# Fitting a minibinder to a DUF5329 domain-containing protein

An isoleucine flanked by serines, in a loop beside a helix, marks this site on the target, a DUF5329 domain-containing protein from Pseudomonadota. The binder is an 82-residue miniprotein with three helices.

Target sequence: MKHTITALLLSAASALSLAASPVPAATQEIEHLIGHLKSSGCEFQRNGSWHDSNKAAEHLRSKYDYLLKKGWVATAEDFIARAGTQSSISQKPYLVRCSGKEAETSASWLQAELKRYRSRQ

Starting binder: GPTYEEMLAEMRRLLREIQRAYAGLREASAARGLDDGDADARRMKRIVEELESLLRRFLASRDPEEQRRLYEDFKGLAAFAE

Structure prediction before any mutation:
């Protein structure tokens, strides 16, 4: 039998949609990002309104809990992309502004902190 | 935890808020001459429909544990959309 084993394997792989969950290291990274945001003292924009860091952390935690229930997060990168990047309502990126600095996207801000956290491990 | 009435009031409040955002998205799309096939409008329509489905199932349920699960799923989807 010389035919198309690759096609059968691709079909079987396509039929399997597995829920994901983060391993302990990814969980630790995600928890660090939420905690870092909460303690930052920065302001966070969502849907045209600026929120303090406590309110923003509550929102980010709620999104994380939802992703966990759905099995839609395995890495800190998944978390940033799916929870920390943009609003589905407005399709606009979340923003952050810290004292004395221009606003930037929350995704970029979280990615930078993830890199710093990893460099300290 | 929240009572049945508190859960229901919160779900209705959040659904109204998200339905208004959807209506605004549709109006903005129409003002630009975009059709109902706009990707943002389609995604938002699916979110609204799922929230409505969760609320209908909450109202139909007589099991407090199922009601609580539906409420938590509803809040998660609403928060995820924001």
């Amino acid at each position: 039998m010389k035919h198309t084993i690759t096609a059968l394997l691709l079909s079987a792989a396509s039929a399997l949609s597995l829920a994901a969950s983060p391993v302990p290291a990814a969980t630790q990274e995600i928890e660090h990002l939420i905690g870092h945001l909460k303690s930052s003292g920065c302001e966070f924009q969502r849907n045209g309104s600026w929120h303090d860091s406590n309110k923003a952390a509550e929102h980010l935690r709620s999104k994380y809990d939802y992703l966990l229930k759905k099995g839609w997060v395995a890495t800190a990168e998944d978390f940033i992309a799916r929870a920390g990047t943009q609003s589905s309502i407005s399709q606009k990126p979340y923003l952050v502004r810290c004292s004395g600095k221009e606003a930037e996207t929350s995704a970029s801000w979280l990615q930078a902190e993830l890199k710093r956290y990893r460099s300290r491990q | 935890g929240p009572t049945y009435e508190e859960m229901l009031a919160e779900m209705r409040r959040l659904l109204r808020e998200i339905q208004r955002a959807y209506a605004g998205l549709r109006e903005a799309s129409a003002a630009r001459g975009l059709d109902d096939g706009d990707a943002d409008a389609r995604r938002m329509k699916r979110i609204v429909e799922e929230l409505e489905s969760l609320l209908r199932r909450f109202l139909a349920s007589r099991d407090p544990e199922e009601q609580r699960r539906l409420y938590e799923d509803f809040k998660g989807l609403a928060a995820f959309a924001e």

Every structure and binding outcome here is a computational prediction, and none is measured. Each trial makes one or more swaps in the best binder so far, the incumbent.

## The end of helix 3

At the start, binder Phe80 rests against Lys63, Tyr66 and Leu67 on the target helix. Next to it, the Ala81 backbone hydrogen-bonds to target Ser87 and to the backbone of target Ser88 and Ile89.

The binder with Glu72Arg, Asp73Gln and Ala81Asn is predicted to underperform the incumbent. Both original acids graze target Lys69, and Asp73 also brushes target Tyr66. Ala81 is far more engaged, which makes its swap the natural suspect, but the variant has no reliable pose and the swaps cannot be separated.

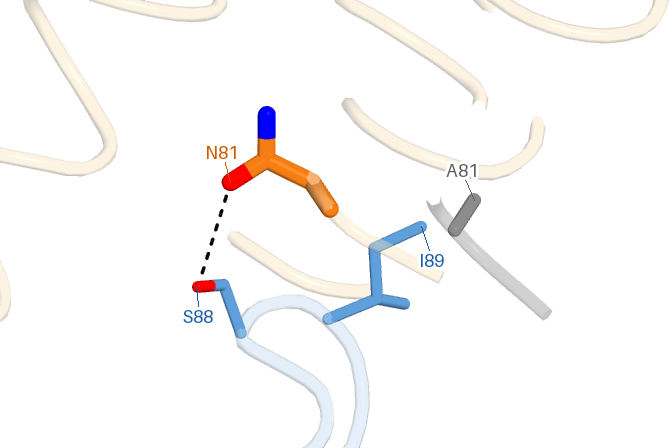
Ala81Asn beside target Ser88 and Ile89, with the old side chain gray, the new one orange and target residues blue. Here and below, any dashes link polar atoms that lie close in one sampled model; the discussion ignores those that don't recur across predictions.

The computed effect of Arg43Leu, Ala79Ser and Ala81Lys is a reduction in binding. In the incumbent, Arg43 on helix 2 only skims target Gln91, while the Ala79 backbone bonds to target His59. Lysine may be too long for a position so close to the target loop, though the model cannot place this variant well enough to tell.

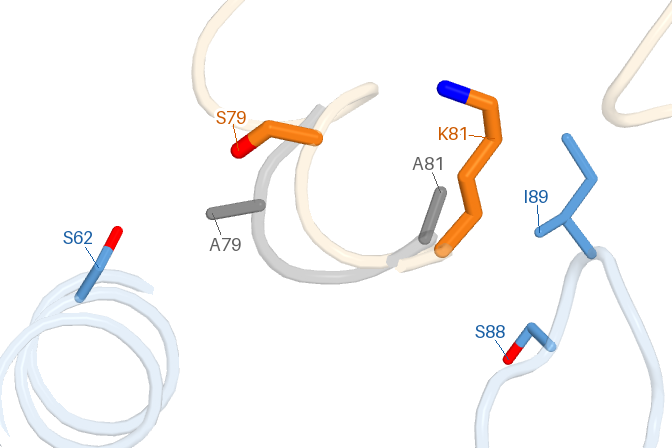
Ala81Lys and Ala79Ser with target Ser62, Ser88 and Ile89.

With Gly76His, Ala79Gln and Phe80Trp, the binder is expected to grip the target worse. All three add bulk to helix 3, where Gly76 lightly touches target Tyr66 and Phe80 already lies against it. Crowding is plausible, but the new contacts are uncertain and no single swap can be blamed.

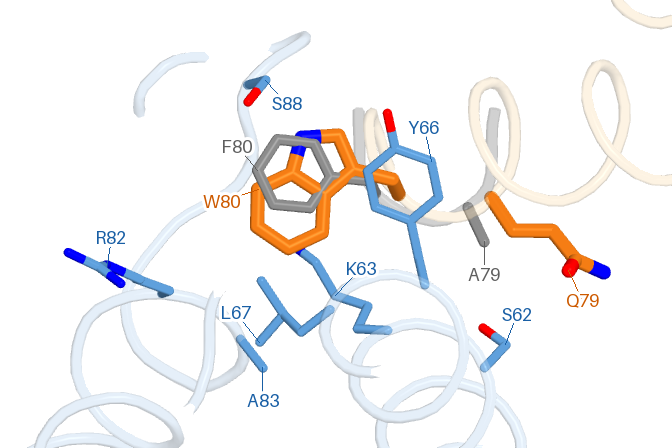
Phe80Trp and Ala79Gln with target Ser62, Lys63, Tyr66 and Leu67.

For the Ala79Gln, Phe80Glu and Ala81Ser variant, predicted binding deteriorates sharply. Again no trustworthy pose emerges. Glutamate puts a charge where a ring met target Tyr66 and Leu67, and stripping water from a charge is costly, although the other swaps may contribute. The starting design remains the incumbent.

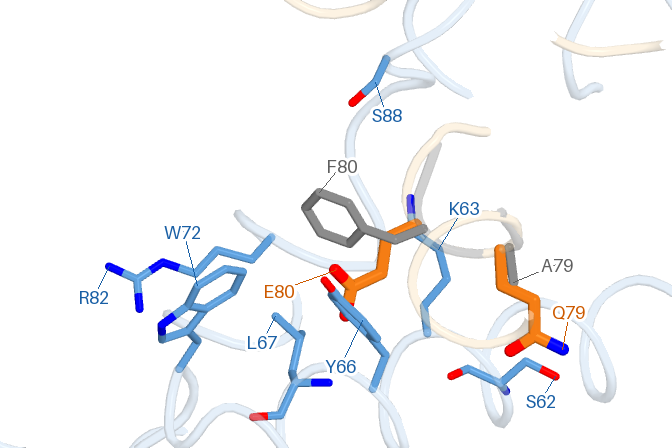
Phe80Glu and Ala79Gln, laid onto the earlier design's pose, near target Lys63, Tyr66, Leu67 and Trp72.

## The C-terminus and the target helix

The affinity prediction for Glu82Asp shows no real departure from the incumbent. The terminal Glu82 lies against target Ile89 and uses its backbone to bond with target Asn47, Ser87 and Tyr94. Aspartate keeps those partners and adds packing and a salt bridge with target Arg46. Salt bridges near solvent often give little net benefit, which may apply here. Glu82 stays.

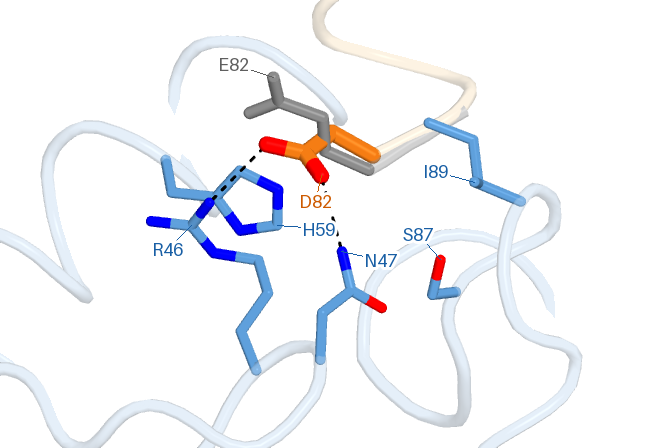
Glu82Asp among target Arg46, Asn47, His59, Ser87 and Ile89.

Relative to the incumbent, Glu82Leu is predicted to favor complex formation strongly. Leucine preserves the backbone bonds and shifts its packing from target Ile89 to Arg46 and His59. Binder Ala79 also settles against target Ser62 and Lys63, and Phe80 reaches target Trp72, while binder Asp40 loses its packing on target Gln91. A nonpolar side chain may seat the whole helix end better than either acid does. Leu82 is carried forward.

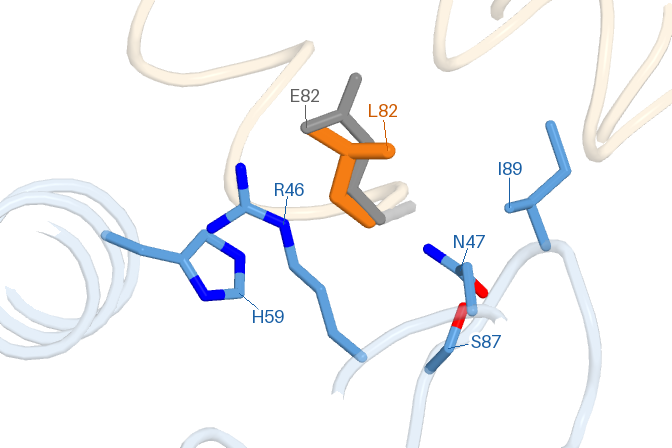
Glu82Leu among target Arg46, Asn47, His59, Ser87 and Ile89.

The binder with Phe80Gln is computed to bind less well than the new incumbent. Glutamine still meets target Tyr66 and keeps a backbone bond to target Ser88, but the contact with target Trp72 disappears. A slim, polar amide is probably a poor substitute for a ring among these aromatic residues.

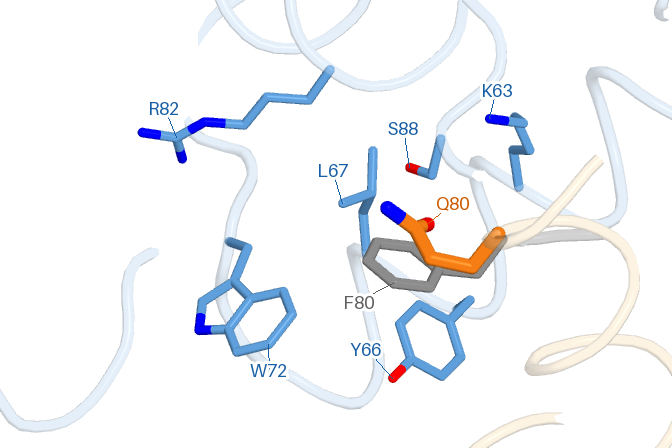
Phe80Gln with target Tyr66, Leu67, Trp72 and Ser88.

## The Ile89 loop and the aromatic patch

The modelled effect of Leu25Asn on binding is an improvement. Leu25, on helix 1, hardly reaches target Ile89. Asparagine nestles against target Ser90 and hydrogen-bonds to its backbone and to target Gln91, so a short amide seems to suit this polar stretch. Binder Asp40 gains a bond to Gln91 and binder Ile47 meets Ile89, although Met44 and Ala79 lose packing on target Ser88 and Lys63, respectively. Asn25 joins the incumbent.

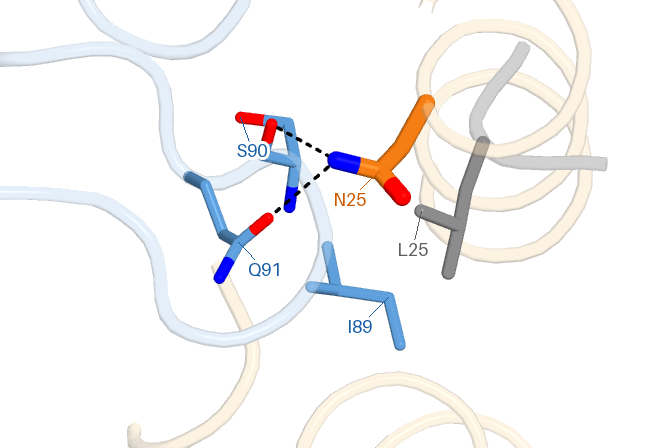
Leu25Asn beside target Ile89, Ser90 and Gln91.

With Phe80Leu, the predicted grip is far worse. Leucine retains target Tyr66 and Leu67 but loses the contacts with target Trp72 and Ser88. The bond from Asn25 to target Gln91 and the packing of binder Ile47 on target Ile89 go too. Hydrophobicity alone appears insufficient, and the reach and flat shape of the ring probably matter.

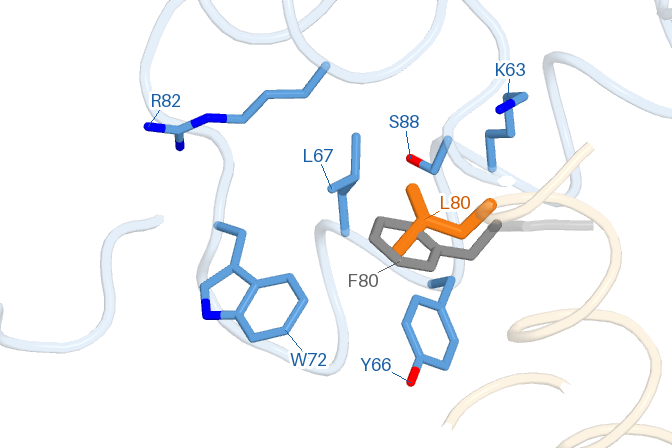
Phe80Leu with target Tyr66, Leu67, Trp72 and Ser88.

For the Tyr22Trp, Asp40Thr and Leu82Val variant, binding is expected to deteriorate greatly. Either ring at binder position 22 lies on target Ile89. Valine keeps the terminal backbone bonds and touches target Arg46 and His59, contacts that Leu82 no longer shows in this incumbent. Thr40 loses the hydrogen bond to target Gln91, as does Asn25, and binder Ile47 and Leu77 come away from target Ile89 and Tyr66. New contacts, including a salt bridge from binder Glu17 to target Arg46, apparently fail to compensate. This trial cannot apportion the loss among its swaps.

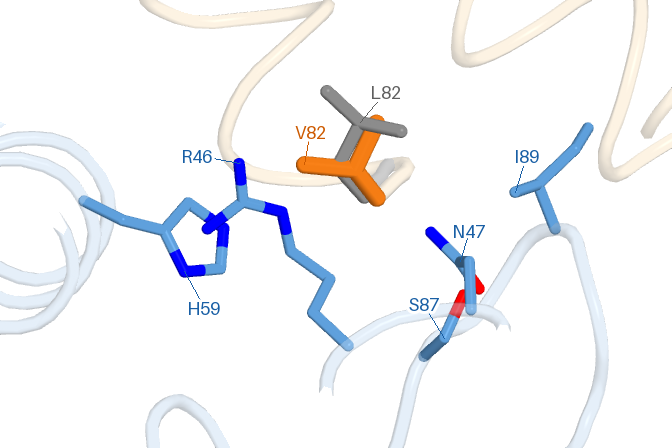
Leu82Val among target Arg46, Asn47, His59, Ser87 and Ile89.

The affinity prediction for Ala21Leu, Ser29Arg and Phe80Tyr is a large improvement over the incumbent. On helix 1, Ala21 only brushes target Asn47, Ile89 and Ser90, whereas leucine packs against them, plausibly filling a gap. Arg29 just reaches target Gln91, where serine had no steady contact, and Tyr80 reproduces the contacts of phenylalanine. Asn25 gains a bond to the backbone of target Ile89. The contacts point toward Leu21 without isolating it, and all three swaps are carried forward.

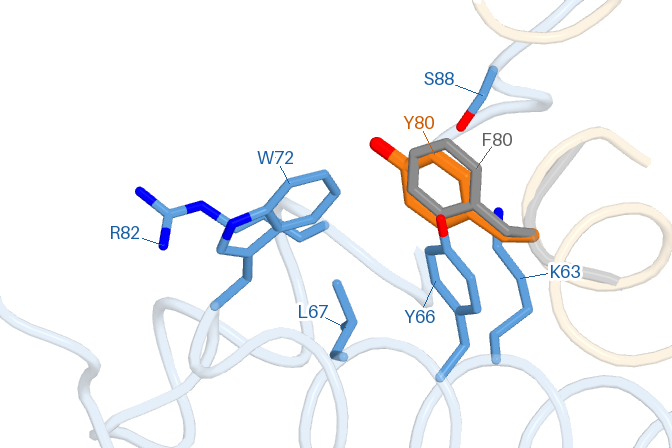
Phe80Tyr with target Lys63, Tyr66, Leu67, Trp72 and Ser88.

Relative to that incumbent, Tyr22Trp seems to leave modelled complex formation unaffected. Tryptophan covers target Ile89 as tyrosine does, although binder Ile47 loses touch with it. Tyr22 stays. This tolerance hints that the earlier loss involving Tyr22Trp owes more to Asp40Thr or Leu82Val, though the background differs.

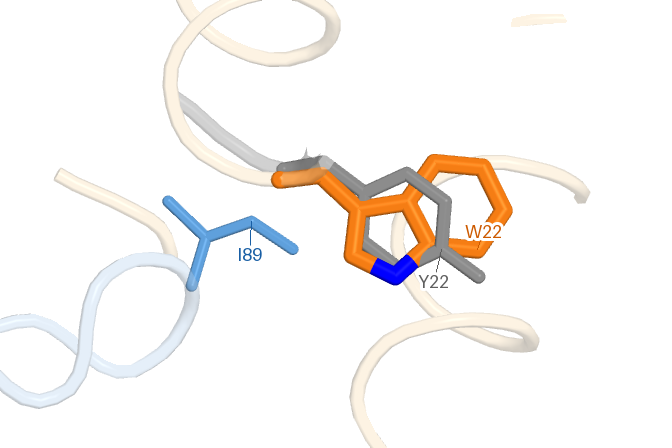
Tyr22Trp beside target Ile89.

The binder with Met44Tyr matches the incumbent in predicted binding. Methionine on helix 2 spans target Ile89 and Gln91, while tyrosine contacts only Gln91. Binder Ala81 picks up packing on Ile89, and Asn25 and Asp40 lose their bonds to Gln91. The changes may offset one another, or those bonds may be worth little. Met44 is retained.

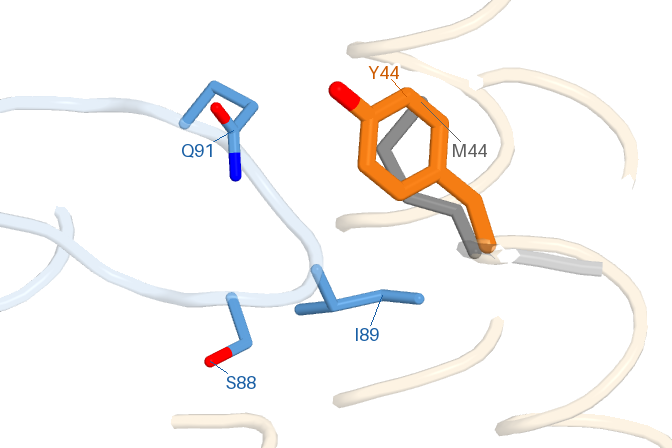
Met44Tyr with target Ser88, Ile89 and Gln91.

## Helix 3 between the target's loop and helix

The computed effect of Ala81Leu is weaker binding. The backbone bonds to target Ser87, Ser88 and Ile89 survive, and leucine even adds packing on Ile89. However, binder Leu21 leaves target Ser90, and Asn25 loses its bonds to target Ile89 and Gln91. Extra bulk here seems to disturb the way helix 1 meets the loop.

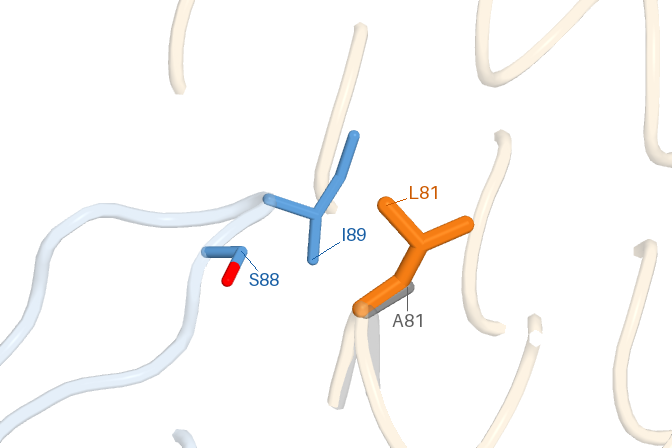
Ala81Leu beside target Ser88 and Ile89.

With Gly76Ser, the binder is predicted to grip about as well as before. Glycine grazes target Tyr66, and serine adds only a glancing touch on target Lys69. A small side chain appears to cost and gain little at this edge, and the incumbent stands.

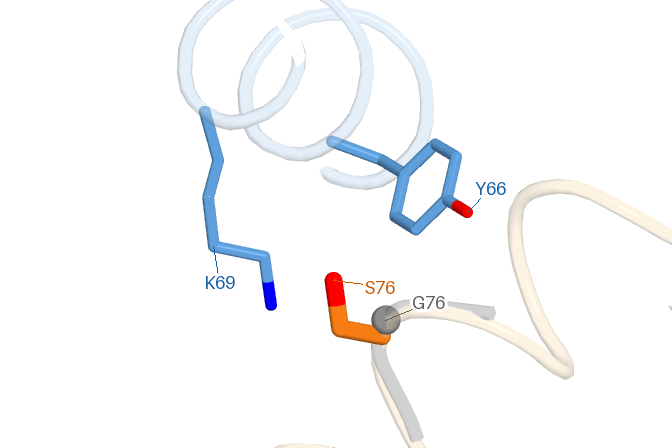
Gly76Ser near target Tyr66 and Lys69.

For the Tyr80Phe variant, computed binding persists essentially unchanged. Both rings contact target Tyr66, Leu67, Trp72 and Ser88, with the same backbone bonds, so the hydroxyl looks dispensable. The earlier three-swap gain therefore probably comes from Ala21Leu, Ser29Arg or both. Tyr80 stays.

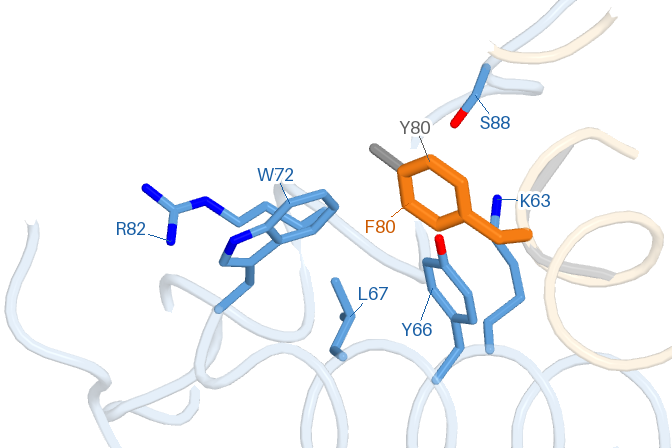
Tyr80Phe with target Lys63, Tyr66, Leu67, Trp72 and Ser88.

The affinity prediction for Ala81Met is a decline from the incumbent. Methionine keeps the backbone bonds and adds packing on target Ser88 and Ile89. Meanwhile Leu21 loses target Ser90, Asn25 its bond to target Ile89, and Asp40 its bond to target Gln91. As with leucine, a local gain seems to come at the expense of the surrounding fit.

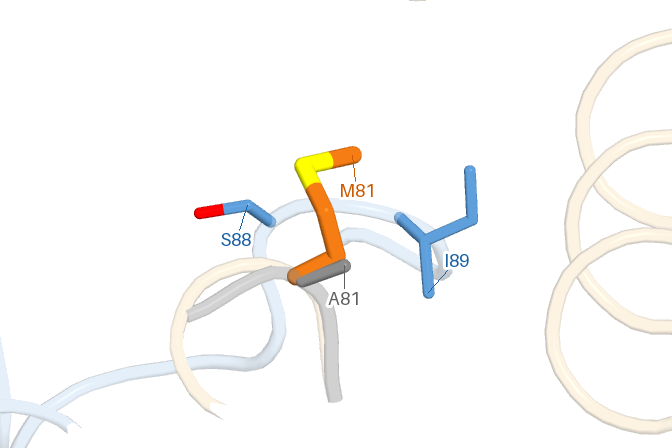
Ala81Met beside target Ser88 and Ile89.

Relative to the incumbent, Ile18Phe, Met44Leu and Tyr80His are predicted to disfavor complex formation strongly. Phe18 on helix 1 contacts target Ile89 as isoleucine does, and Leu44 keeps Ile89 while trading target Gln91 for Ser88. His80 holds target Tyr66 and Trp72 but loses Leu67 and Ser88. Leu21 and Asn25 also stop packing on target Ser90, and Asn25 loses its bond to Gln91. A smaller, more polar ring is a reasonable suspect, but the other swaps may share the blame.

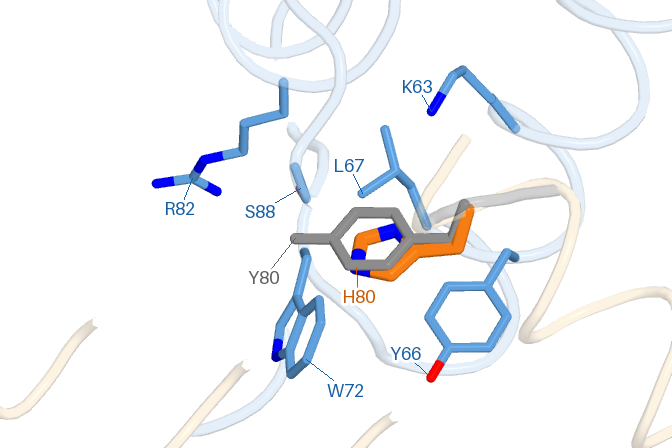
Tyr80His with target Lys63, Tyr66, Leu67, Trp72 and Ser88.

## The whole interface

The best design overall carries Ala21Leu, Leu25Asn, Ser29Arg, Phe80Tyr and Glu82Leu. Its interface is confidently modelled, and it is predicted to bind far better than the start.

Final binder: GPTYEEMLAEMRRLLREIQRLYAGNREARAARGLDDGDADARRMKRIVEELESLLRRFLASRDPEEQRRLYEDFKGLAAYAL

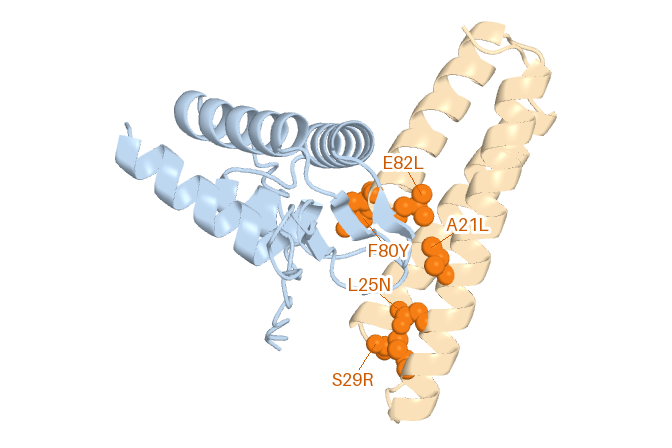
The final complex, with the target pale blue, the binder pale orange and side chains that differ from the start as orange spheres.

The predictions favor a binder whose positions 79 to 82 hydrogen-bond to the target through their backbone. Within that stretch, they prefer phenylalanine or tyrosine at 80 against target Tyr66, Leu67 and Trp72, a small alanine at 81, and leucine over an acid at 82. Binder Leu77 supports this face by packing on Tyr66, and Asp73 forms a salt bridge with target Lys69.

Around target Ile89, the favored design has a largely nonpolar collar of binder Ile18, Leu21, Tyr22, Met44 and Ile47, with some latitude at 22 and 44. Asparagine at 25 serves the polar target residues Ser90 and Gln91. The predictions argue against leucine or glutamine at 80 and against bulk at 81, even where that bulk adds contacts of its own.